# Swaps in a minibinder against an integration host factor-like protein

The target is the integration host factor-like helix-two turn-helix domain-containing protein from Actinomycetota.

Target sequence: MAIPTLSPEQLQSARSAATQARRARADFKNRLRRGELTLGQALDQAAGDDVLAHIKVVDLLKALPRVGEKRAAAIMERLDIAPNRRVRGLGHHQIAGLKKEFH

Starting binder: PELSEEELRRLAEELELDEEEARAFIEVYRRAAPIFDRPQIAANYLIYLGPGFGFEDLLANPPEFLELLERFRRGEIEDPEEVRREARRLAQ

Backbone model:
Amino acid sequence: MAIPTLSPEQLQSARSAATQARRARADFKNRLRRGELTLGQALDQAAGDDVLAHIKVVDLLKALPRVGEKRAAAIMERLDIAPNRRVRGLGHHQIAGLKKEFH
Amino acid sequence: PELSEEELRRLAEELELDEEEARAFIEVYRRAAPIFDRPQIAANYLIYLGPGFGFEDLLANPPEFLELLERFRRGEIEDPEEVRREARRLAQ
């Protein structure tokens, strides 16, 4: 058997990255909540970042002022976005629809 | 011996996975573990895939992921970083 083992450094780096990713996603949603980012800006930034692209669309929408579970679900249903969809899984049409909803 | 469900859920918590991600992580582990000779090696490679990795997306395309791991086991891919890059591409 010749599958190489991962070094302790590789494993520690991966564990640290998980913590950093959780903090980055929380901070990103807080910036939306505080109005420091529009939804359109958030979608554009997440498209270029694997960590942010992993955020669920419903959670991103619920970070916006006055958007709760019910309103987020209604918007996603109208745009044909599955309930558990992550930002990375959005098509061009769906992204455009979300941007239009909040302009 | 394979890691228990309790051990796998502890790992998922350390990786900051939500409930859906944790279920997917455990299922990916169960499919990957027979390919590796030792359960710790399989678990360590899943940890190595890193943050933002979509375990649930791999479950949507299991044959390609399992074939990637088989190629790695056979020595057709020698670099763990190449395996990581390919797995992340498949989950996109």
């Amino acid at each position: 058997m010749a599958i190489p083992t991962l070094s302790p450094e590789q494993l520690q780096s991966a564990r640290s990255a998980a913590t950093q990713a959780r903090r980055a996603r929380a901070d990103f949603k807080n910036r939306l909540r505080r109005g420091e980012l529009t939804l359109g800006q958030a979608l554009d930034q997440a498209a270029g970042d694997d960590v942010l692209a992993h955020i669920k669309v419903v959670d991103l929408l619920k970070a916006l002022p006055r958007v709760g579970e019910k309103r987020a679900a209604a918007i996603m249903e109208r745009l044909d976005i599955a309930p558990n969809r992550r930002v990375r899984g959005l098509g061009h049409h769906q992204i455009a629809g979300l941007k239009k909803e909040f302009h | 011996p394979e890691l228990s469900e309790e051990e796998l859920r502890r790992l998922a918590e350390e990786l900051e996975l939500d409930e859906e991600e944790a279920r997917a992580f455990i299922e990916v582990y169960r499919r990957a573990a027979p390919i590796f000779d030792r359960p710790q090696i399989a678990a360590n490679y899943l940890i190595y895939l890193g943050p933002g990795f979509g375990f649930e997306d791999l479950l949507a395309n299991p044959p390609e992921f399992l074939e990637l791991l088989e190629r790695f086991r056979r020595g057709e891919i020698e670099d763990p970083e190449e395996v990581r890059r390919e797995a992340r591409r498949l989950a996109q």

All structures here are computer models, and every effect on binding is predicted from them rather than measured.

## Step 1

Q: What do E16D, P51F, E56R and V83I do to the starting binder?

A: They are predicted to weaken binding, so the start remains the parent sequence, the best design so far. Binder E16 originally rests against target R22, and binder E56 forms a salt bridge with target R86. Reversing that charge may hurt, but the variant cannot be placed reliably and no swap is isolated.

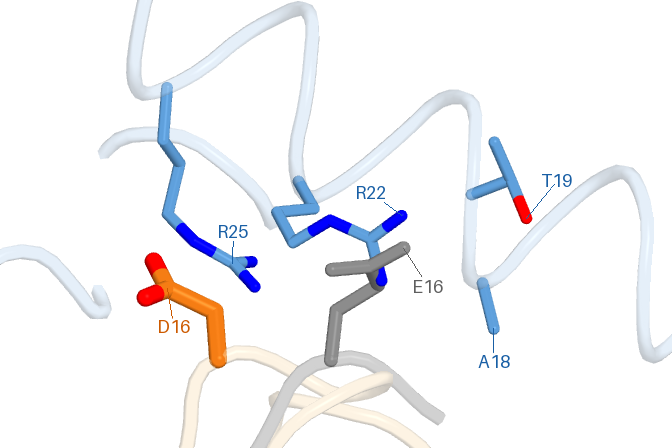
E16D with target A18, T19, R22 and R25; close-ups show the old side chain gray, the new one orange and target residues blue. Each close-up shows one of several predicted models, with close polar atoms joined by dashes; some don't hold up in repeat predictions, and the text doesn't count them.

## Step 2

Q: How does L15D, in the binder's first helix, fare?

A: It ranks worse and is dropped. The leucine only grazes target A18, and the aspartate variant has no dependable bound model. So slight a contact does not explain the loss.

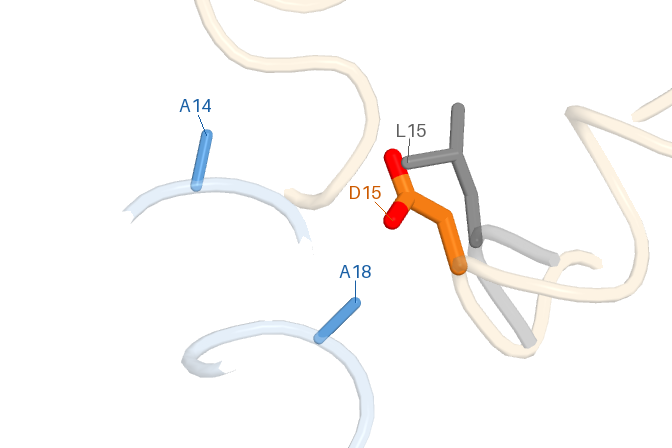
L15D laid onto the earlier design's pose, with target A14 and A18.

## Step 3

Q: What follows from G52V in the binder's third helix?

A: Predicted affinity falls, and the glycine stays. It lightly touches target R25 and V51, while the valine variant's placement is uncertain. A branched side chain may be awkward in this particular sequence context.

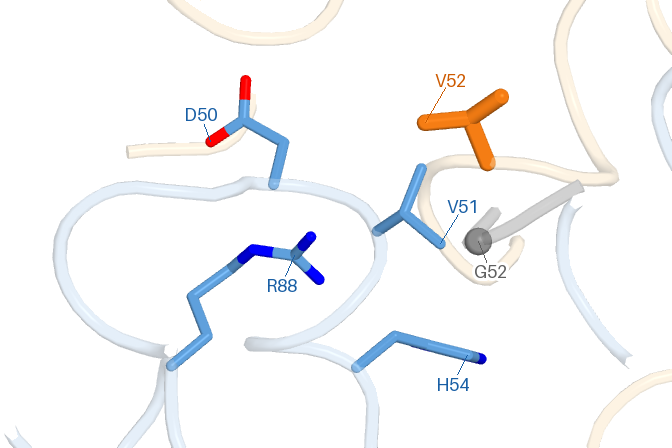
G52V with target D50, V51, H54 and R88.

## Step 4

Q: What is the joint effect of E20F, F36H, Y45F and E56Q?

A: The set is expected to reduce affinity and is discarded. Binder E20 and E56 pair with target K56 and R86, respectively, while binder F36 and Y45 cover target I3. Removing both acids plausibly costs attraction, though without a trustworthy new structure the blame cannot be divided.

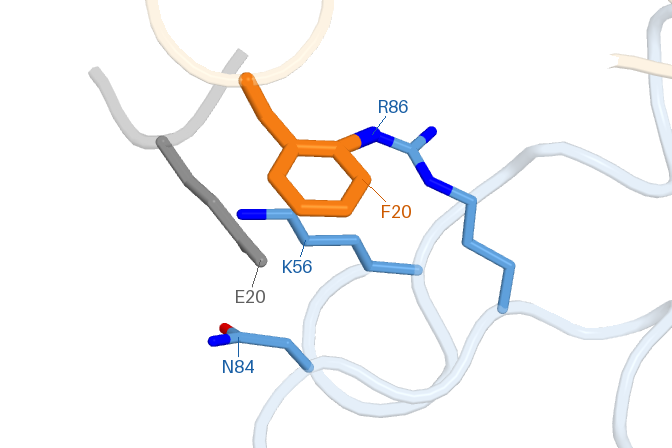
E20F with target K56, N84 and R86.

## Step 5

Q: How do F36E, Y45F, E56R and E78A compare with the parent sequence?

A: The variant is predicted to bind more weakly and is set aside. It puts a charge where binder F36 meets hydrophobic target I3, removes the hydroxyl from binder Y45 and reverses the charge facing target R86. Any of these could matter, and the new contacts are unresolved.

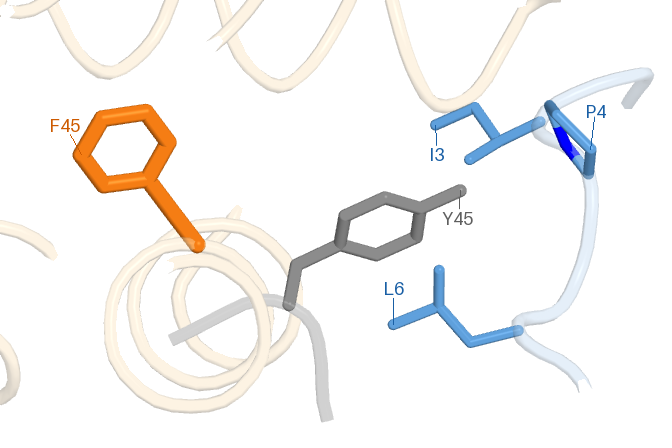
Y45F laid onto the earlier design's pose, with target I3, P4 and L6.

## Step 6

Q: What happens with N44E and E56K?

A: Predicted affinity is about unchanged, and the parent sequence stays. Binder E44 lies against target L11, as the asparagine does. The new lysine finds no lasting partner, so the bridge to target R86 goes, as does binder E20's bridge to target K56. Neither pairing appears indispensable in this combination.

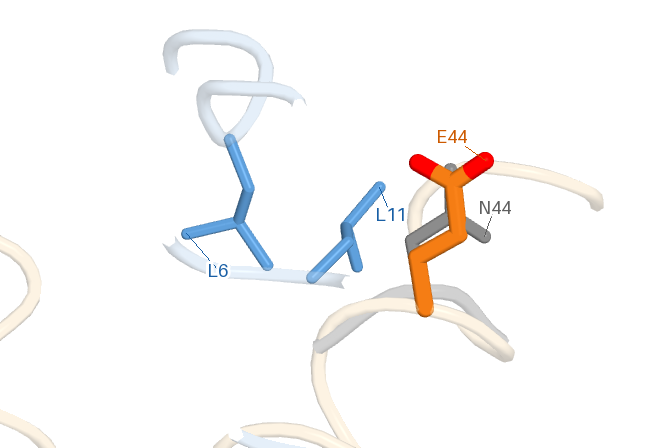
N44E with target L6 and L11, the old binder laid onto the new pose.

## Step 7

Q: What does G54Y do in a binder loop?

A: It ranks about the same and is not adopted. The glycine brushes target H54, whereas tyrosine packs against it and hydrogen-bonds to target R25. Extra contacts need not improve a prediction.

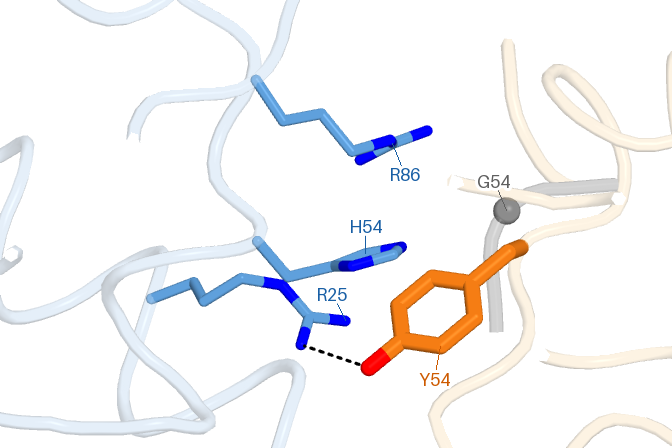
G54Y with target R25, H54 and R86, the old binder laid onto the new pose.

## Step 8

Q: Where do E14A and F53K leave the design?

A: It ranks worse, so neither is kept. Alanine cannot reproduce binder E14's salt bridge with target R15, and lysine adds positive charge where binder F53 skims target H54. Both could suit this arginine-rich site poorly, but no reliable complex emerges to tell them apart.

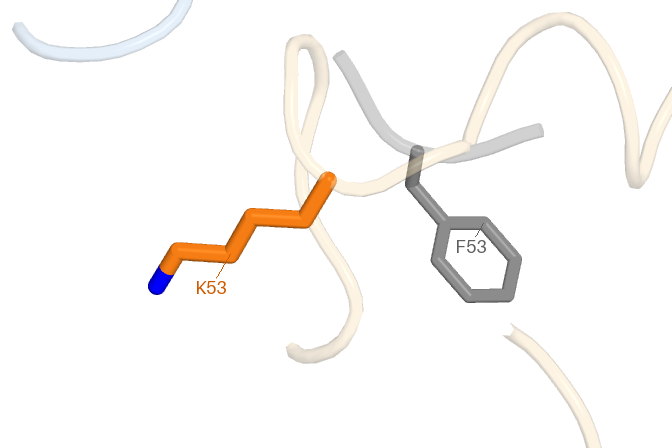
F53K, with no target residue close enough to be drawn.

## Step 9

Q: What comes of combining E16M, F53L, R73L and R88Y?

A: The combination is predicted to weaken binding and is rejected. In the parent sequence, binder E16 leans on target R22 and binder R73 on target I3, while the other two positions make little or no contact. The variant's docking is uncertain, leaving the cause open.

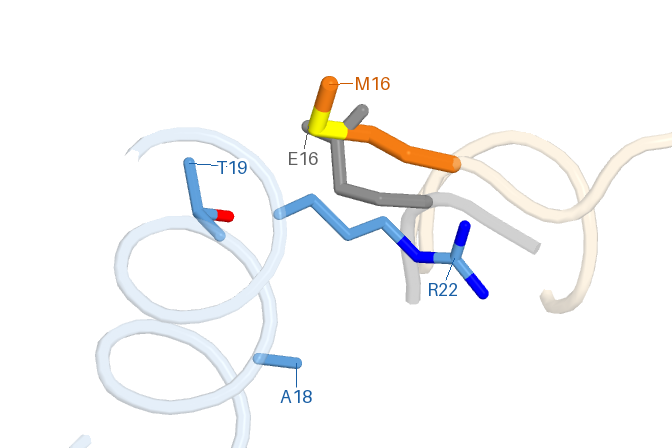
E16M with target A18, T19 and R22.

## Step 10

Q: How does the binder respond to N44E, P51F, E56R and F72A?

A: Its predicted affinity falls, and the parent sequence stands. Binder F72 covers target I3 and P4, a nonpolar surface that alanine would struggle to reach. That is one candidate cause and the charge reversal opposite target R86 is another, with no dependable model to decide.

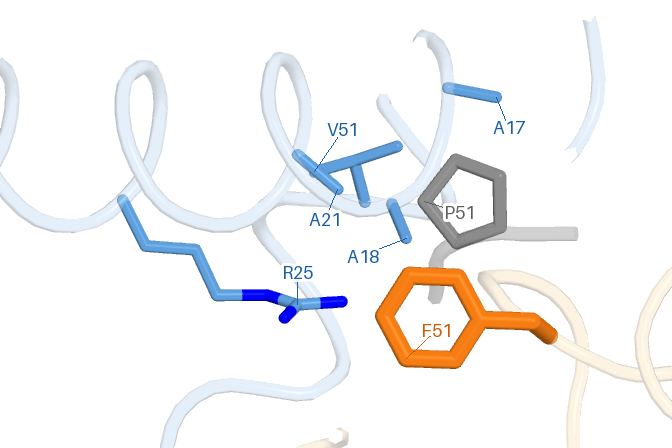
P51F with target A17, A18, A21, R25 and V51.

## Step 11

Q: What does E56R do alone?

A: It is expected to reduce affinity and is not retained. Binder E56's bridge to target R86 gives way to an unsettled binding mode. This swap could therefore contribute to the losses in steps 1, 5 and 10. Repulsion is plausible, but lysine is tolerated here alongside N44E, so charge at this position may not be the whole explanation.

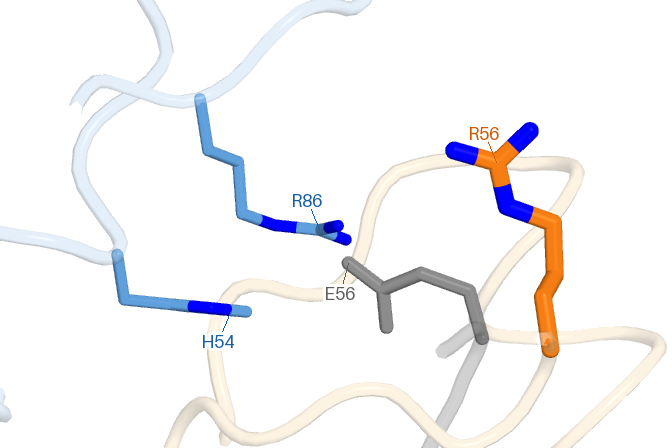
E56R with target H54 and R86.

## Step 12

Q: What results from pairing L15D with L17M?

A: The pair is predicted to strengthen binding and enters the parent sequence. Where leucine only grazes target A18, binder D15 forms a salt bridge with target R15 and a backbone hydrogen bond with target R22. Binder M17 just reaches that same R22, and binder P51 now settles against target A14 and A18. Since L15D alone ranks worse, methionine seems to help the aspartate variant fit, although L17M is untested by itself.

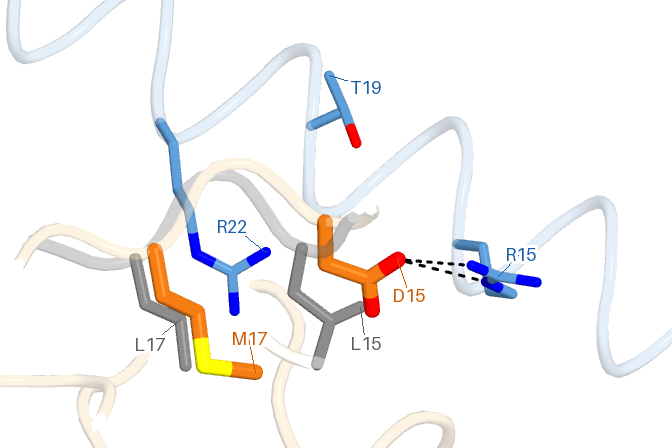
L15D and L17M with target R15, T19 and R22, the old binder laid onto the new pose.

## Step 13

Q: What is the effect of P51G in the binder's third helix?

A: Predicted affinity rises sharply, making this the parent sequence. Proline's packing against target A14 and A18 gives way to glancing contact with target A18 and R22, and binder E20 ends up near the like-charged target D59. These contacts do not explain the gain. Removing the rigid ring may let the helix sit more comfortably against the target.

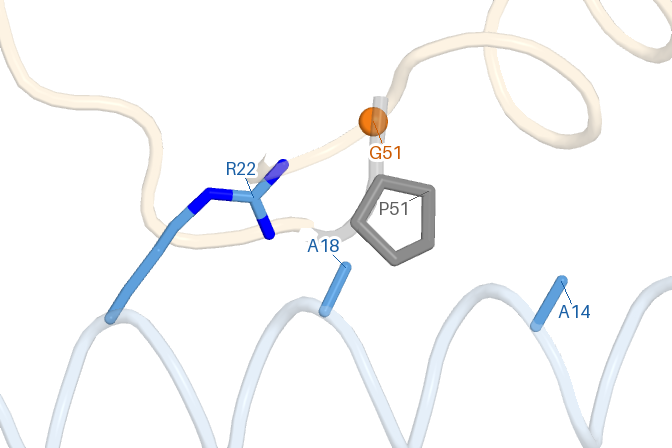
P51G with target A14, A18 and R22.

## Step 14

Q: How do M17F and R73L fare together?

A: They rank far worse and are discarded. Binder M17 lightly touches target R22 and binder R73 lies against target I3, but the variant has no credible bound arrangement. R73L also appears in the loss at step 9, which makes it suspect without isolating it.

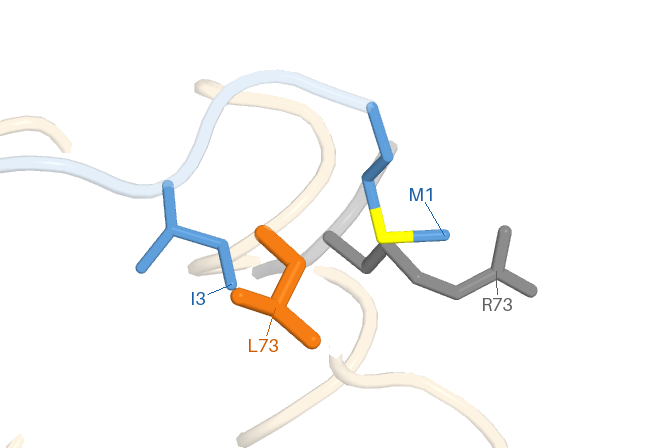
R73L with target M1 and I3.

## Step 15

Q: What does the loop swap E16L do?

A: The variant is predicted to bind far more weakly, so glutamate stays. In the current parent sequence, binder E16 forms a salt bridge with target R23, whereas leucine rests on target T19. Losing the charge pair probably outweighs binder D57's new contacts with target H54 and R86.

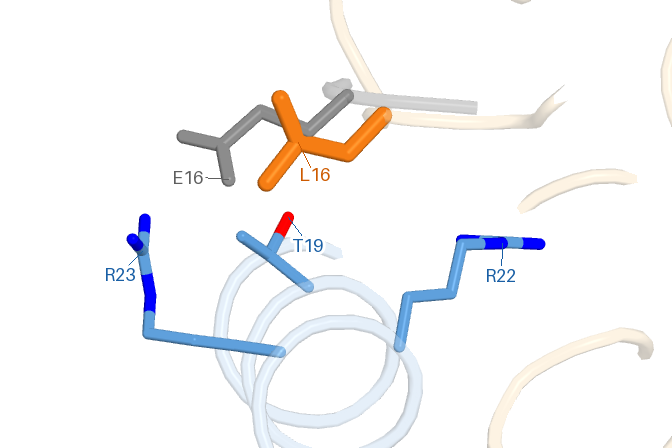
E16L with target T19, R22 and R23.

## Step 16

Q: What happens when D15E, N44E, G51F and E56R come together?

A: Predicted affinity falls, and none is carried forward. The binder docks differently. Its residue 15 trades target R15 and R22 for R25 and R86, and its E44 leaves the L11 contact to bridge to target R15. Binder F51 packs against target A21, R25, V51 and H54, while binder residue 56 loses its bridge to target K56. With so much rearranged, no single cause stands out.

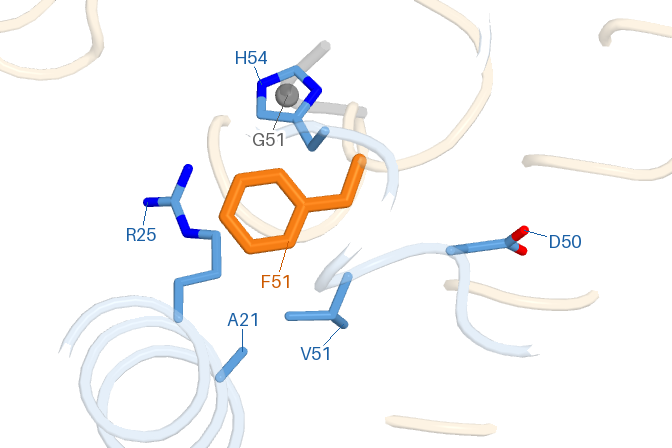
G51F with target A21, R25, D50, V51 and H54, the old binder laid onto the new pose.

## Step 17

Q: How do E2L, D15Q, G52V and P62L compare with the parent sequence?

A: They are expected to enhance affinity, and all are kept. Binder Q15 packs against target R15 in place of the salt bridge and retains the backbone hydrogen bond to target R22. Binder V52 adds contact with target A17 and keeps the backbone hydrogen bond to target R25. Neither new leucine steadily touches the target.

Elsewhere, binder M17 and G51 engage target R22, binder F53 meets target D50, and binder E20 is no longer near target D59. Valine, unfavorable in step 3, may fit now that glycine precedes it, but no swap can take sole credit.

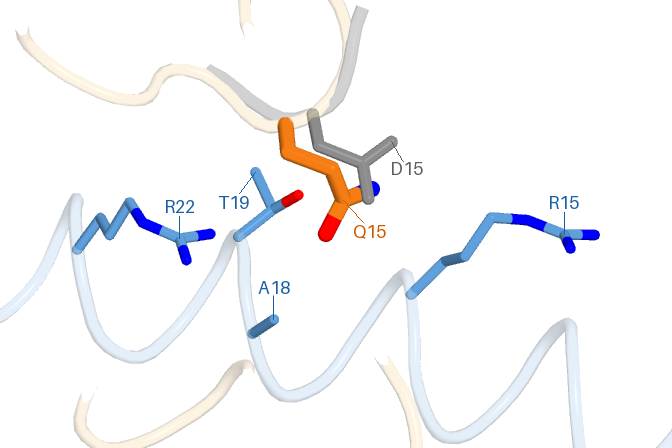
D15Q with target R15, A18, T19 and R22.

## The resulting design and what the target wants

The best design comes from step 17 and ranks far better than the start, with a confidently modelled interface. It carries E2L, L15Q, L17M, P51G, G52V and P62L.

Final binder: PLLSEEELRRLAEEQEMDEEEARAFIEVYRRAAPIFDRPQIAANYLIYLGGVFGFEDLLANLPEFLELLERFRRGEIEDPEEVRREARRLAQ

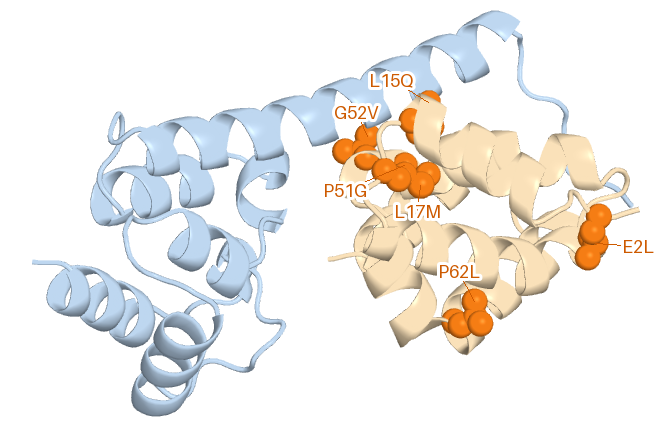
The whole final complex, with the target pale blue, the binder pale orange and side chains that differ from the start as orange spheres.

The predictions favor nonpolar cover for target I3, P4 and L6, supplied by binder F36, Y45, Y48, F72 and P80, with binder R73 alongside. These contacts persist from the start, though none is tested singly.

Along the target helix spanning A14 to R25, they favor glycine at binder position 51, the clearest gain from one swap. Binder Q15, M17 and V52 provide packing and backbone hydrogen bonds there, but are supported only in combination.

They also favor acids opposite the target's basic residues: binder E16 with target R23, E20 with K56, E21 with R22, and E56 and D57 with R86. They argue against leucine at binder position 16, proline at 51 and arginine at 56, and against adding L15D or G52V alone to the starting sequence.